# Mutating a minibinder against the ribonuclease P protein

The target is the protein component of ribonuclease P from Actinomycetota, part of the enzyme that trims precursor tRNAs. Its binding site spans β-strands and neighbouring helices and loops, mixing aromatic and aliphatic side chains with arginines.

Target sequence: MPDTRRRKRGRLSRSAEFERAYRQGRSHSNRHLVVYAFARGTGEEPRLGVSVSRKVGGAVDRNRVKRLLREAYAAEVELVPAGHDVVVVARPSARELAEREGLQGVRAALRELLEKAGSR

Starting 70-residue binder: SEEARREFEELLRKGPTFDELIELYERLFSRFMRAVERGELDADEIERFYYLFKRMNREIEAAFRREFAQ

In silico complex, binder last:
């Protein structure tokens, strides 16, 4: 195919672009959380999204769980491989975890899943 | 996610190239992450996006193999 600079860079350069741009997402879960990790090909800073199940409770309860998850993520962020975006979904039992064990319990649950996401 | 799925299905019907699939993936993923950040998606919607992206990744790999790796 006659082509532009991009195509003249050949199959090796194209393969590297493919691996940077294409990454299969992975998910890991435990009783309290689901973590979705998405490798990105090129790098804006890592992003975090947090969603809390409506079954957790009302807005106050959900906002508390969301805040704890953001704090827990910040404390464990070095476990996230560079170039990844992460989405954390809190299951209903996350409220009880937060009430019983506070930030430390939420950190432990999140850490478990982030370690799996980092190791592949 | 229904809109994103329709965009993907429409592109598939046209016989898309690797570049076209990558472009759509990047655009939809940016839109998805922004929607999560803004609290616009519930757990079921996030899961549906996750599986949509997995489908797109398979098509991207297939297009790459057809065009470059043989």
């Amino acid at each position: 195919m006659p082509d532009t600079r991009r195509r003249k860079r050949g199959r090796l350069s194209r393969s590297a672009e493919f691996e940077r741009a294409y990454r299969q997402g992975r998910s890991h879960s435990n009783r309290h959380l689901v973590v979705y990790a998405f490798a990105r090909g090129t790098g804006e800073e890592p992003r975090l999204g947090v969603s809390v199940s409506r079954k957790v409770g009302g807005a106050v309860d959900r906002n508390r769980v969301k805040r704890l998850l953001r704090e827990a993520y910040a404390a464990e962020v070095e476990l996230v491989p560079a170039g990844h975006d992460v989405v954390v979904v809190a299951r209903p039992s996350a409220r009880e975890l937060a009430e019983r064990e506070g930030l430390q319990g939420v950190r432990a649950a999140l850490r478990e899943l982030l370690e799996k996401a980092g190791s592949r | 996610s229904e809109e994103a799925r329709r965009e993907f299905e429409e592109l598939l019907r046209k016989g898309p190239t690797f570049d076209e699939l990558i472009e759509l993936y990047e655009r939809l993923f940016s839109r998805f992450m922004r929607a999560v950040e803004r609290g616009e998606l519930d757990a079921d919607e996030i899961e549906r996006f996750y599986y949509l992206f997995k489908r797109m990744n398979r098509e991207i790999e297939a297009a790459f193999r057809r065009e470059f790796a043989q």

All structures and effects here come from computer prediction, and none has been confirmed by experiment. Mutations are always in the binder. Each mutant is compared with the reference, the best design so far, and its mutations are kept only if it improves on it.

## F32L/D42F

What do F32L in helix 2 and D42F in a loop do? They are predicted to be strongly deleterious. Binder F32 touches target F38 and V87, whereas leucine keeps only F38. The new F42 meets target R54, but the binder moves and its M33 also loses V87. Poorer coverage of this hydrophobic patch may be the cost.

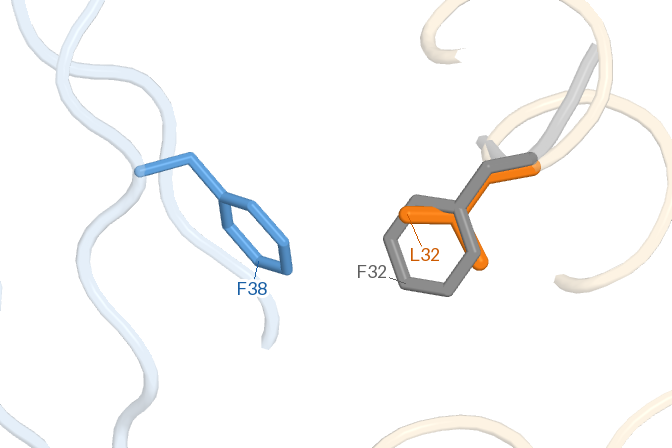
F32L near target F38, with the old binder laid onto the new pose; old side chains are gray, new ones orange and target residues blue. Only one of the repeated predictions is pictured each time, with dashes for its possible hydrogen bonds; the discussion ignores those that don't recur across predictions.

## I46V/F68Q

How does I46V/F68Q, in helix 3, compare? It is predicted to be neutral. Valine retains isoleucine's contacts with target Y36, V87 and V89. Binder positions 64 and 68 lose target R14, while binder D42 gains a salt bridge to target R54, possibly compensating.

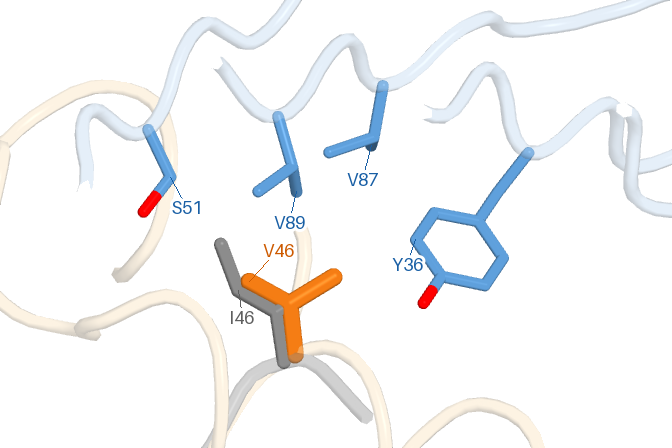
I46V with target Y36, S51, V87 and V89.

## E61R/F64Y

What follows from E61R/F64Y, late in helix 3? The modelled interaction gets stronger, and this mutant becomes the reference. Arginine stays against target F18 but gives up glutamate's hydrogen bond to target Y22. Tyrosine trades target R14 for F18 and hydrogen-bonds to the S15 backbone. Binder I22 and Y25 also reach target Y22, so better coverage of the aromatic rings may explain the gain.

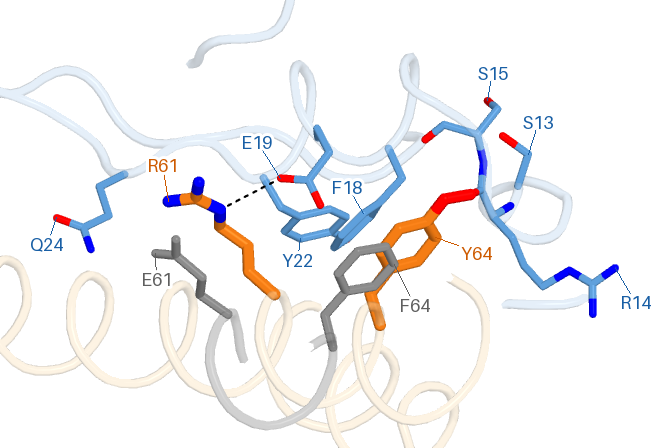
F64Y and E61R with target residues including S15, F18, E19 and Y22.

## E26F/L41K

How does the binder take E26F in helix 2 with L41K in the loop? It is predicted to bind much more weakly. Phenylalanine rests against target R20 but cannot make glutamate's hydrogen bond to the target G41 backbone. K41 gains a backbone hydrogen bond to target S51, yet binder F32 and I60 lose target V87 and Y22, respectively. Both polar and hydrophobic losses may matter.

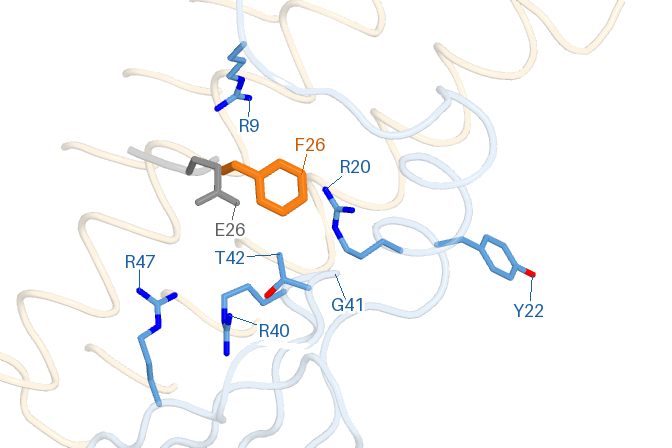
E26F with target residues including R20, G41 and T42.

## F53Y/R61K

What about F53Y/R61K, two conservative changes in helix 3? The pair is predicted to be deleterious. Tyrosine keeps target F38, adds G25 and hydrogen-bonds to the A39 backbone. Lysine, however, loses arginine's contact with target F18 and finds no stable partner, while binder I60 leaves target Y22. These losses seem to outweigh the new bond.

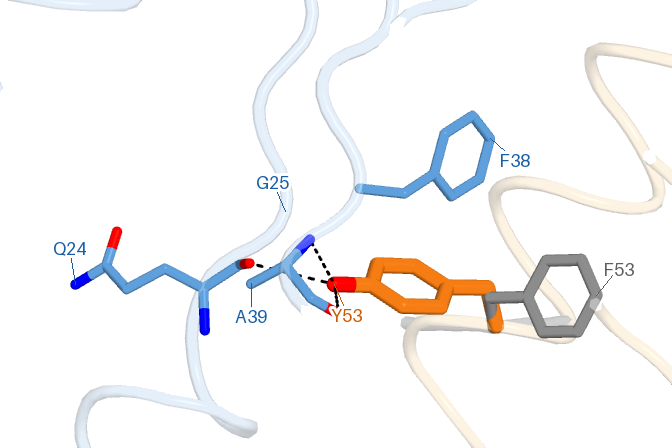
F53Y with target Q24, G25, F38 and A39.

## S30Y/I46V

How does I46V fare alongside S30Y in helix 2? The modelled interaction gets weaker. Tyrosine, like serine, only grazes target R47, and valine now misses target V87. The binder repositions, drawing its I22 and Y25 off target Y22. The earlier neutral I46V mutant casts suspicion on S30Y, though the reference has since changed.

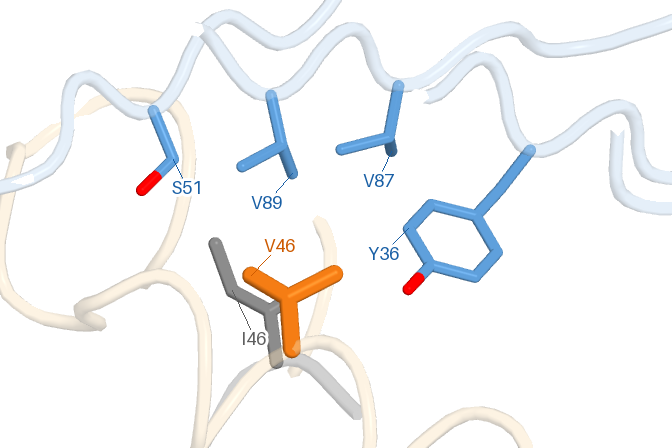
I46V with target Y36, S51, V87 and V89.

## E23R/F29L

What is the effect of E23R/F29L in helix 2? It is predicted to be beneficial, giving a new reference. Position 23 has no lasting target contact before or after. Leucine keeps target F38 but releases R47 and D85, which binder S30 and M33 now engage, respectively, with S30 forming a hydrogen bond. The smaller side chain may let its neighbours settle, although E23R could also contribute.

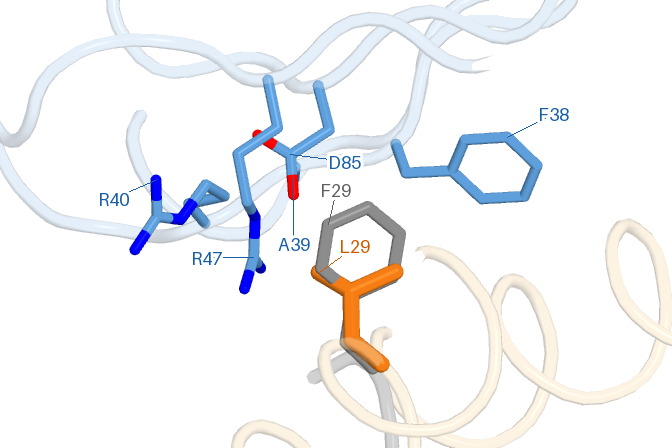
F29L with target F38, A39, R40, R47 and D85.

## I22L/Y50F

Do I22L in helix 2 and Y50F in helix 3 make a difference? The modelled interaction is essentially unchanged. Leucine touches target Y22 as isoleucine does. Phenylalanine gives up tyrosine's hydrogen bonds to the target backbone but lies against target G25, R26, S27, Y36 and F38. The ring appears more important than its hydroxyl.

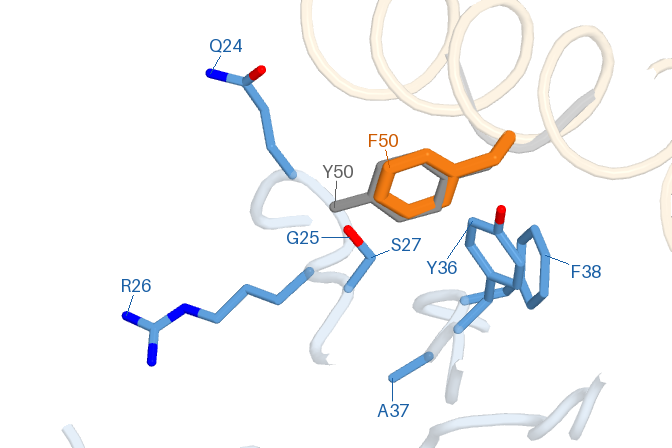
Y50F with target Q24 to S27 and Y36 to F38.

## R61I/R65Y

What happens when R61I/R65Y removes two charges from helix 3? The result is predicted to be neutral. Both arginines form salt bridges with target E19 in the current reference. Isoleucine still touches target E19 and Y22, and tyrosine hydrogen-bonds to E19 and reaches S15. These contacts, with relief of repulsion between binder R61 and target R23, may offset the lost bridges.

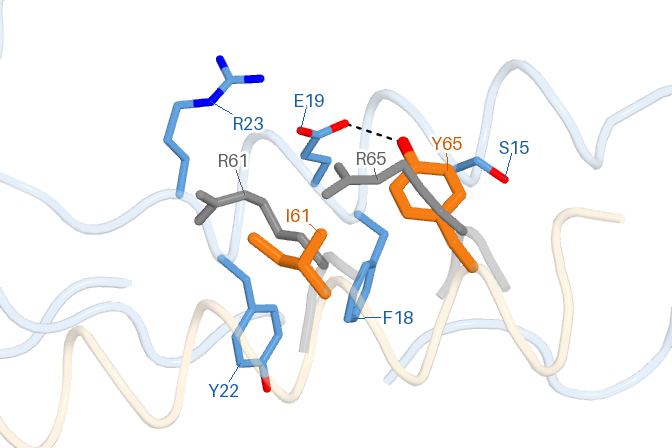
R61I and R65Y with target S15, F18, E19, Y22 and R23.

## F18M/I46M

How do methionines perform in F18M/I46M, one in each contacting helix? This mutant is predicted to bind more weakly. Binder M18 preserves the contact with target F18. M46 keeps target V89 but exchanges Y36 and V87 for S51, suggesting that a flexible, unbranched chain fits this strand surface less well than isoleucine.

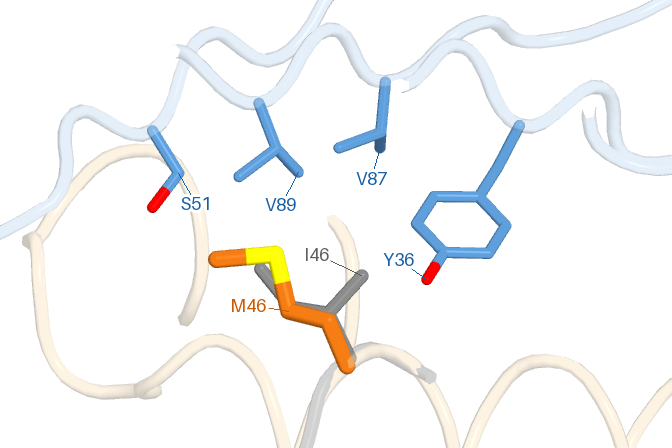
I46M with target Y36, S51, V87 and V89.

## F53M/Y64V

What comes of replacing two helix 3 rings in F53M/Y64V? The change is predicted to be neutral. Methionine keeps target F38, which binder F49 now also reaches. Valine loses tyrosine's hydrogen bonds to the target R14 and S15 backbone but still touches S15 and F18, and adds E19. Nonpolar contact may suffice at both positions.

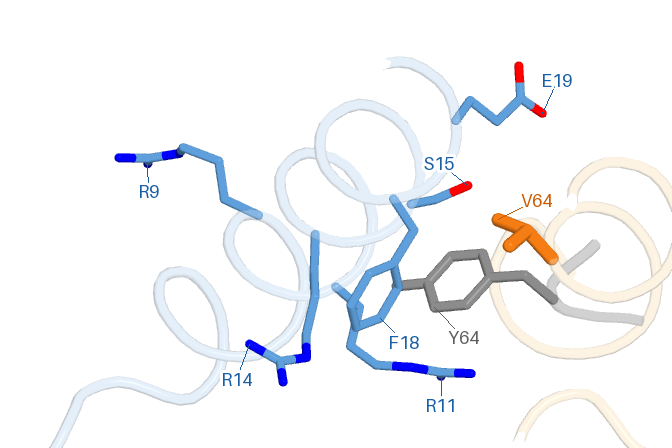
Y64V with target residues including R14, S15, F18 and E19.

## M33F/Y50F

How does Y50F fare with M33F in helix 2? The mutant is predicted to bind more tightly and becomes the reference. F33 retains methionine's contacts with target R47, L48, D85 and V87 and adds F38, G49 and V86. F50 again trades hydrogen bonds for packing, and binder E26 gains a hydrogen bond to target T42. Since I22L/Y50F is neutral, the broad ring at 33 is the likelier cause, though it is never tested alone.

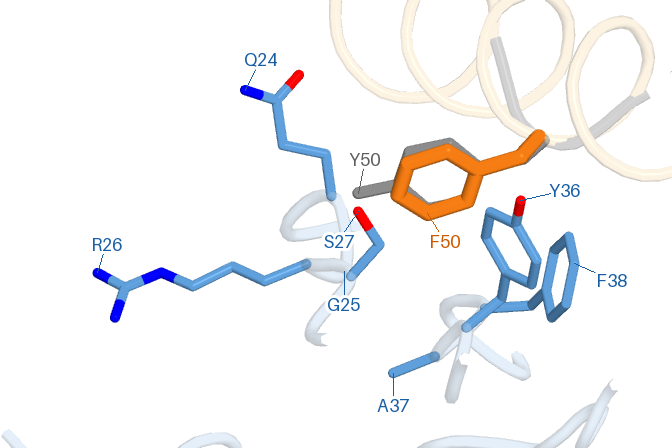
Y50F with target Q24 to S27 and Y36 to F38.

## F50R/R61K

What does F50R/R61K do to helix 3? The modelled interaction gets much weaker. Arginine at 50 keeps target Y36 and F38 but loses the stretch from G25 to S27, where a flat ring probably fits better than a flexible cation. Lysine at 61 drops the salt bridge to target E19 and the hydrogen bond to the Y22 backbone, so both mutations may contribute.

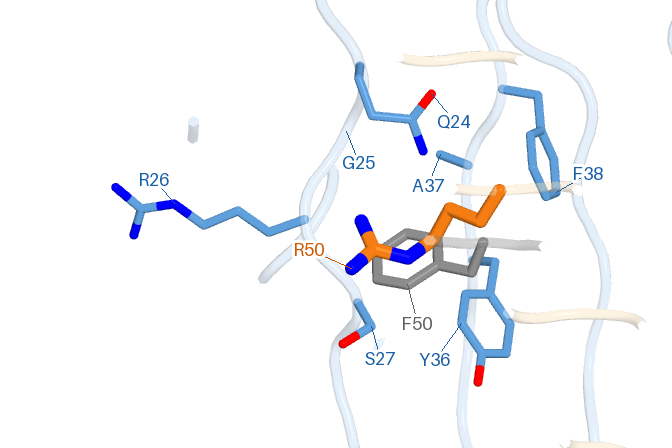
F50R with target Q24 to S27 and Y36 to F38.

## E26K/A43G

Where does E26K in helix 2, with A43G in helix 3, lead? The combination is predicted to be deleterious. Glutamate hydrogen-bonds to target Y22 and T42, whereas lysine merely brushes them and brings positive charge near target R40. Position 43 has little contact either way, but glycine may loosen the helix, and binder E47 loses target Y36.

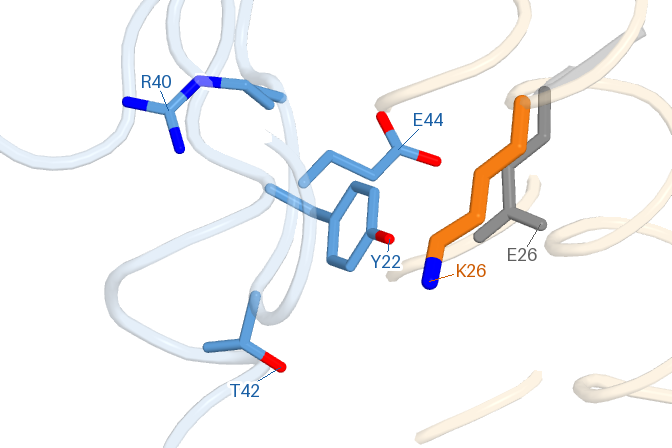
E26K with target Y22, R40, T42 and E44.

## S30Y/I60V

How does S30Y behave with I60V in helix 3? The pair is predicted to be strongly deleterious. Tyrosine forfeits serine's hydrogen bond to target R47. Valine keeps target Y22 and adds F18, although binder N57 and R61 lose packing against target Y22 and E19, respectively. Both S30Y mutants fall behind, hinting that a bulky ring suits this position poorly.

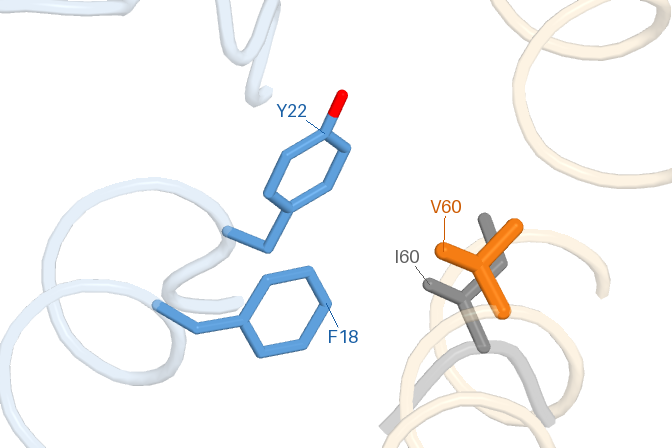
I60V with target F18 and Y22.

## F33W/V36L

What results from enlarging two helix 2 residues with F33W/V36L? The binder is predicted to bind more weakly. Tryptophan keeps most of phenylalanine's contacts but loses target V86, and leucine touches the same target G49 and V87 as valine. Binder L29 and S30 lose target R47, and binder I46 loses target V87, suggesting that the extra bulk crowds the neighbours.

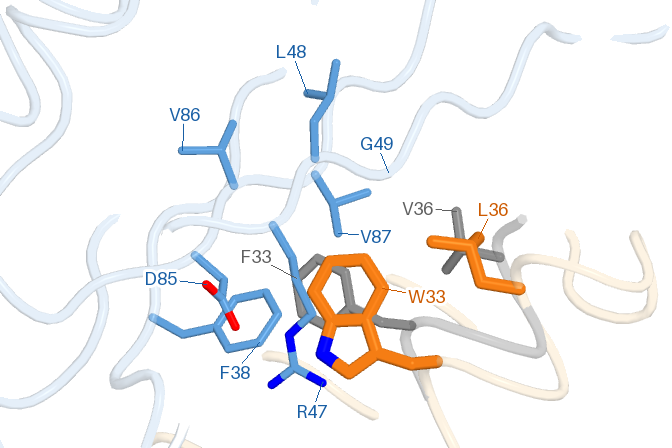
F33W and V36L with target residues including F38, R47, G49, V86 and V87.

## E37L/K54D

What do E37L in helix 2 and K54D in helix 3 bring? The modelled interaction gets far weaker. Leucine removes the salt bridge to target R70. Aspartate exchanges lysine's contact with target Q24 for hydrogen bonds to S27. The binder shifts, and its F18, I22 and Y25 lose their contacts with target F18 and Y22, which may account for much of the drop.

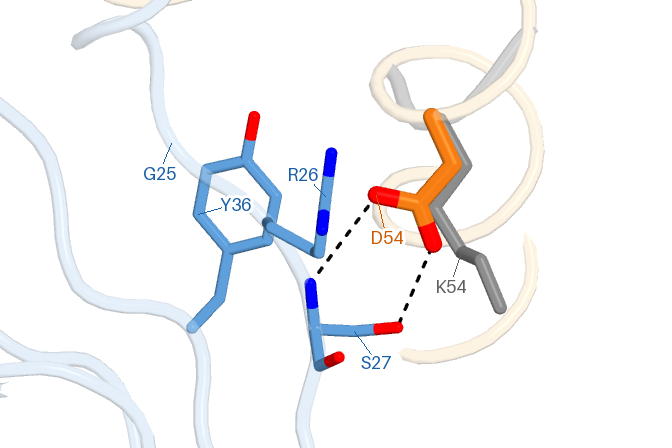
K54D with target G25, R26, S27 and Y36, the old binder laid onto the new pose.

## The resulting design and what the target wants

The best design carries E23R/F29L/M33F/Y50F/E61R/F64Y. It has a confidently modelled interface and is predicted to bind much more tightly than the start.

Final sequence: SEEARREFEELLRKGPTFDELIRLYERLLSRFFRAVERGELDADEIERFFYLFKRMNREIRAAYRREFAQ

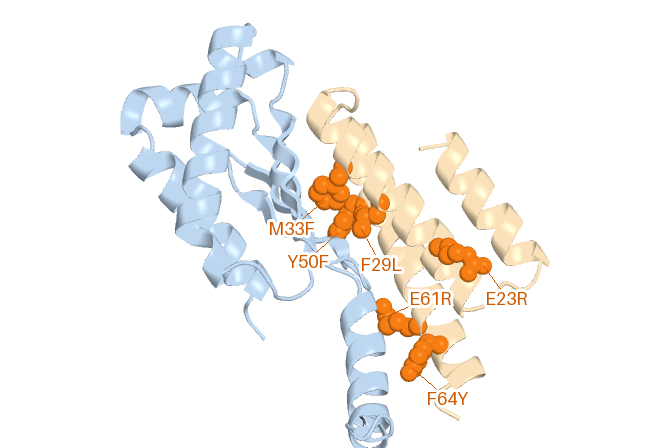
The final complex, with the target pale blue, the binder pale orange and side chains that differ from the start as orange spheres.

The predictions favor a closely fitted hydrophobic face over target Y36, F38, V87 and V89: phenylalanine at binder 32 and 33, leucine at 29, valine at 36, isoleucine at 46, an aromatic ring at 50, and phenylalanine or methionine at 53. Binder F18, I22, Y25, I60 and Y64 cover target F18 and Y22, with leucine at 22 and valine at 64 tolerated.

Around this core, they favor binder E26 for target Y22 and T42, S30 for target R47, and E37 for target R70. Binder arginines at 61 and 65 pair with target E19, though isoleucine and tyrosine together do about as well.

They disfavor extra bulk at binder 30 or at 33 and 36 together, methionine at 46, arginine at 50, lysine at 61, and loss of the glutamates at 26 and 37. Because mutations come in pairs, these single-position preferences remain inferences.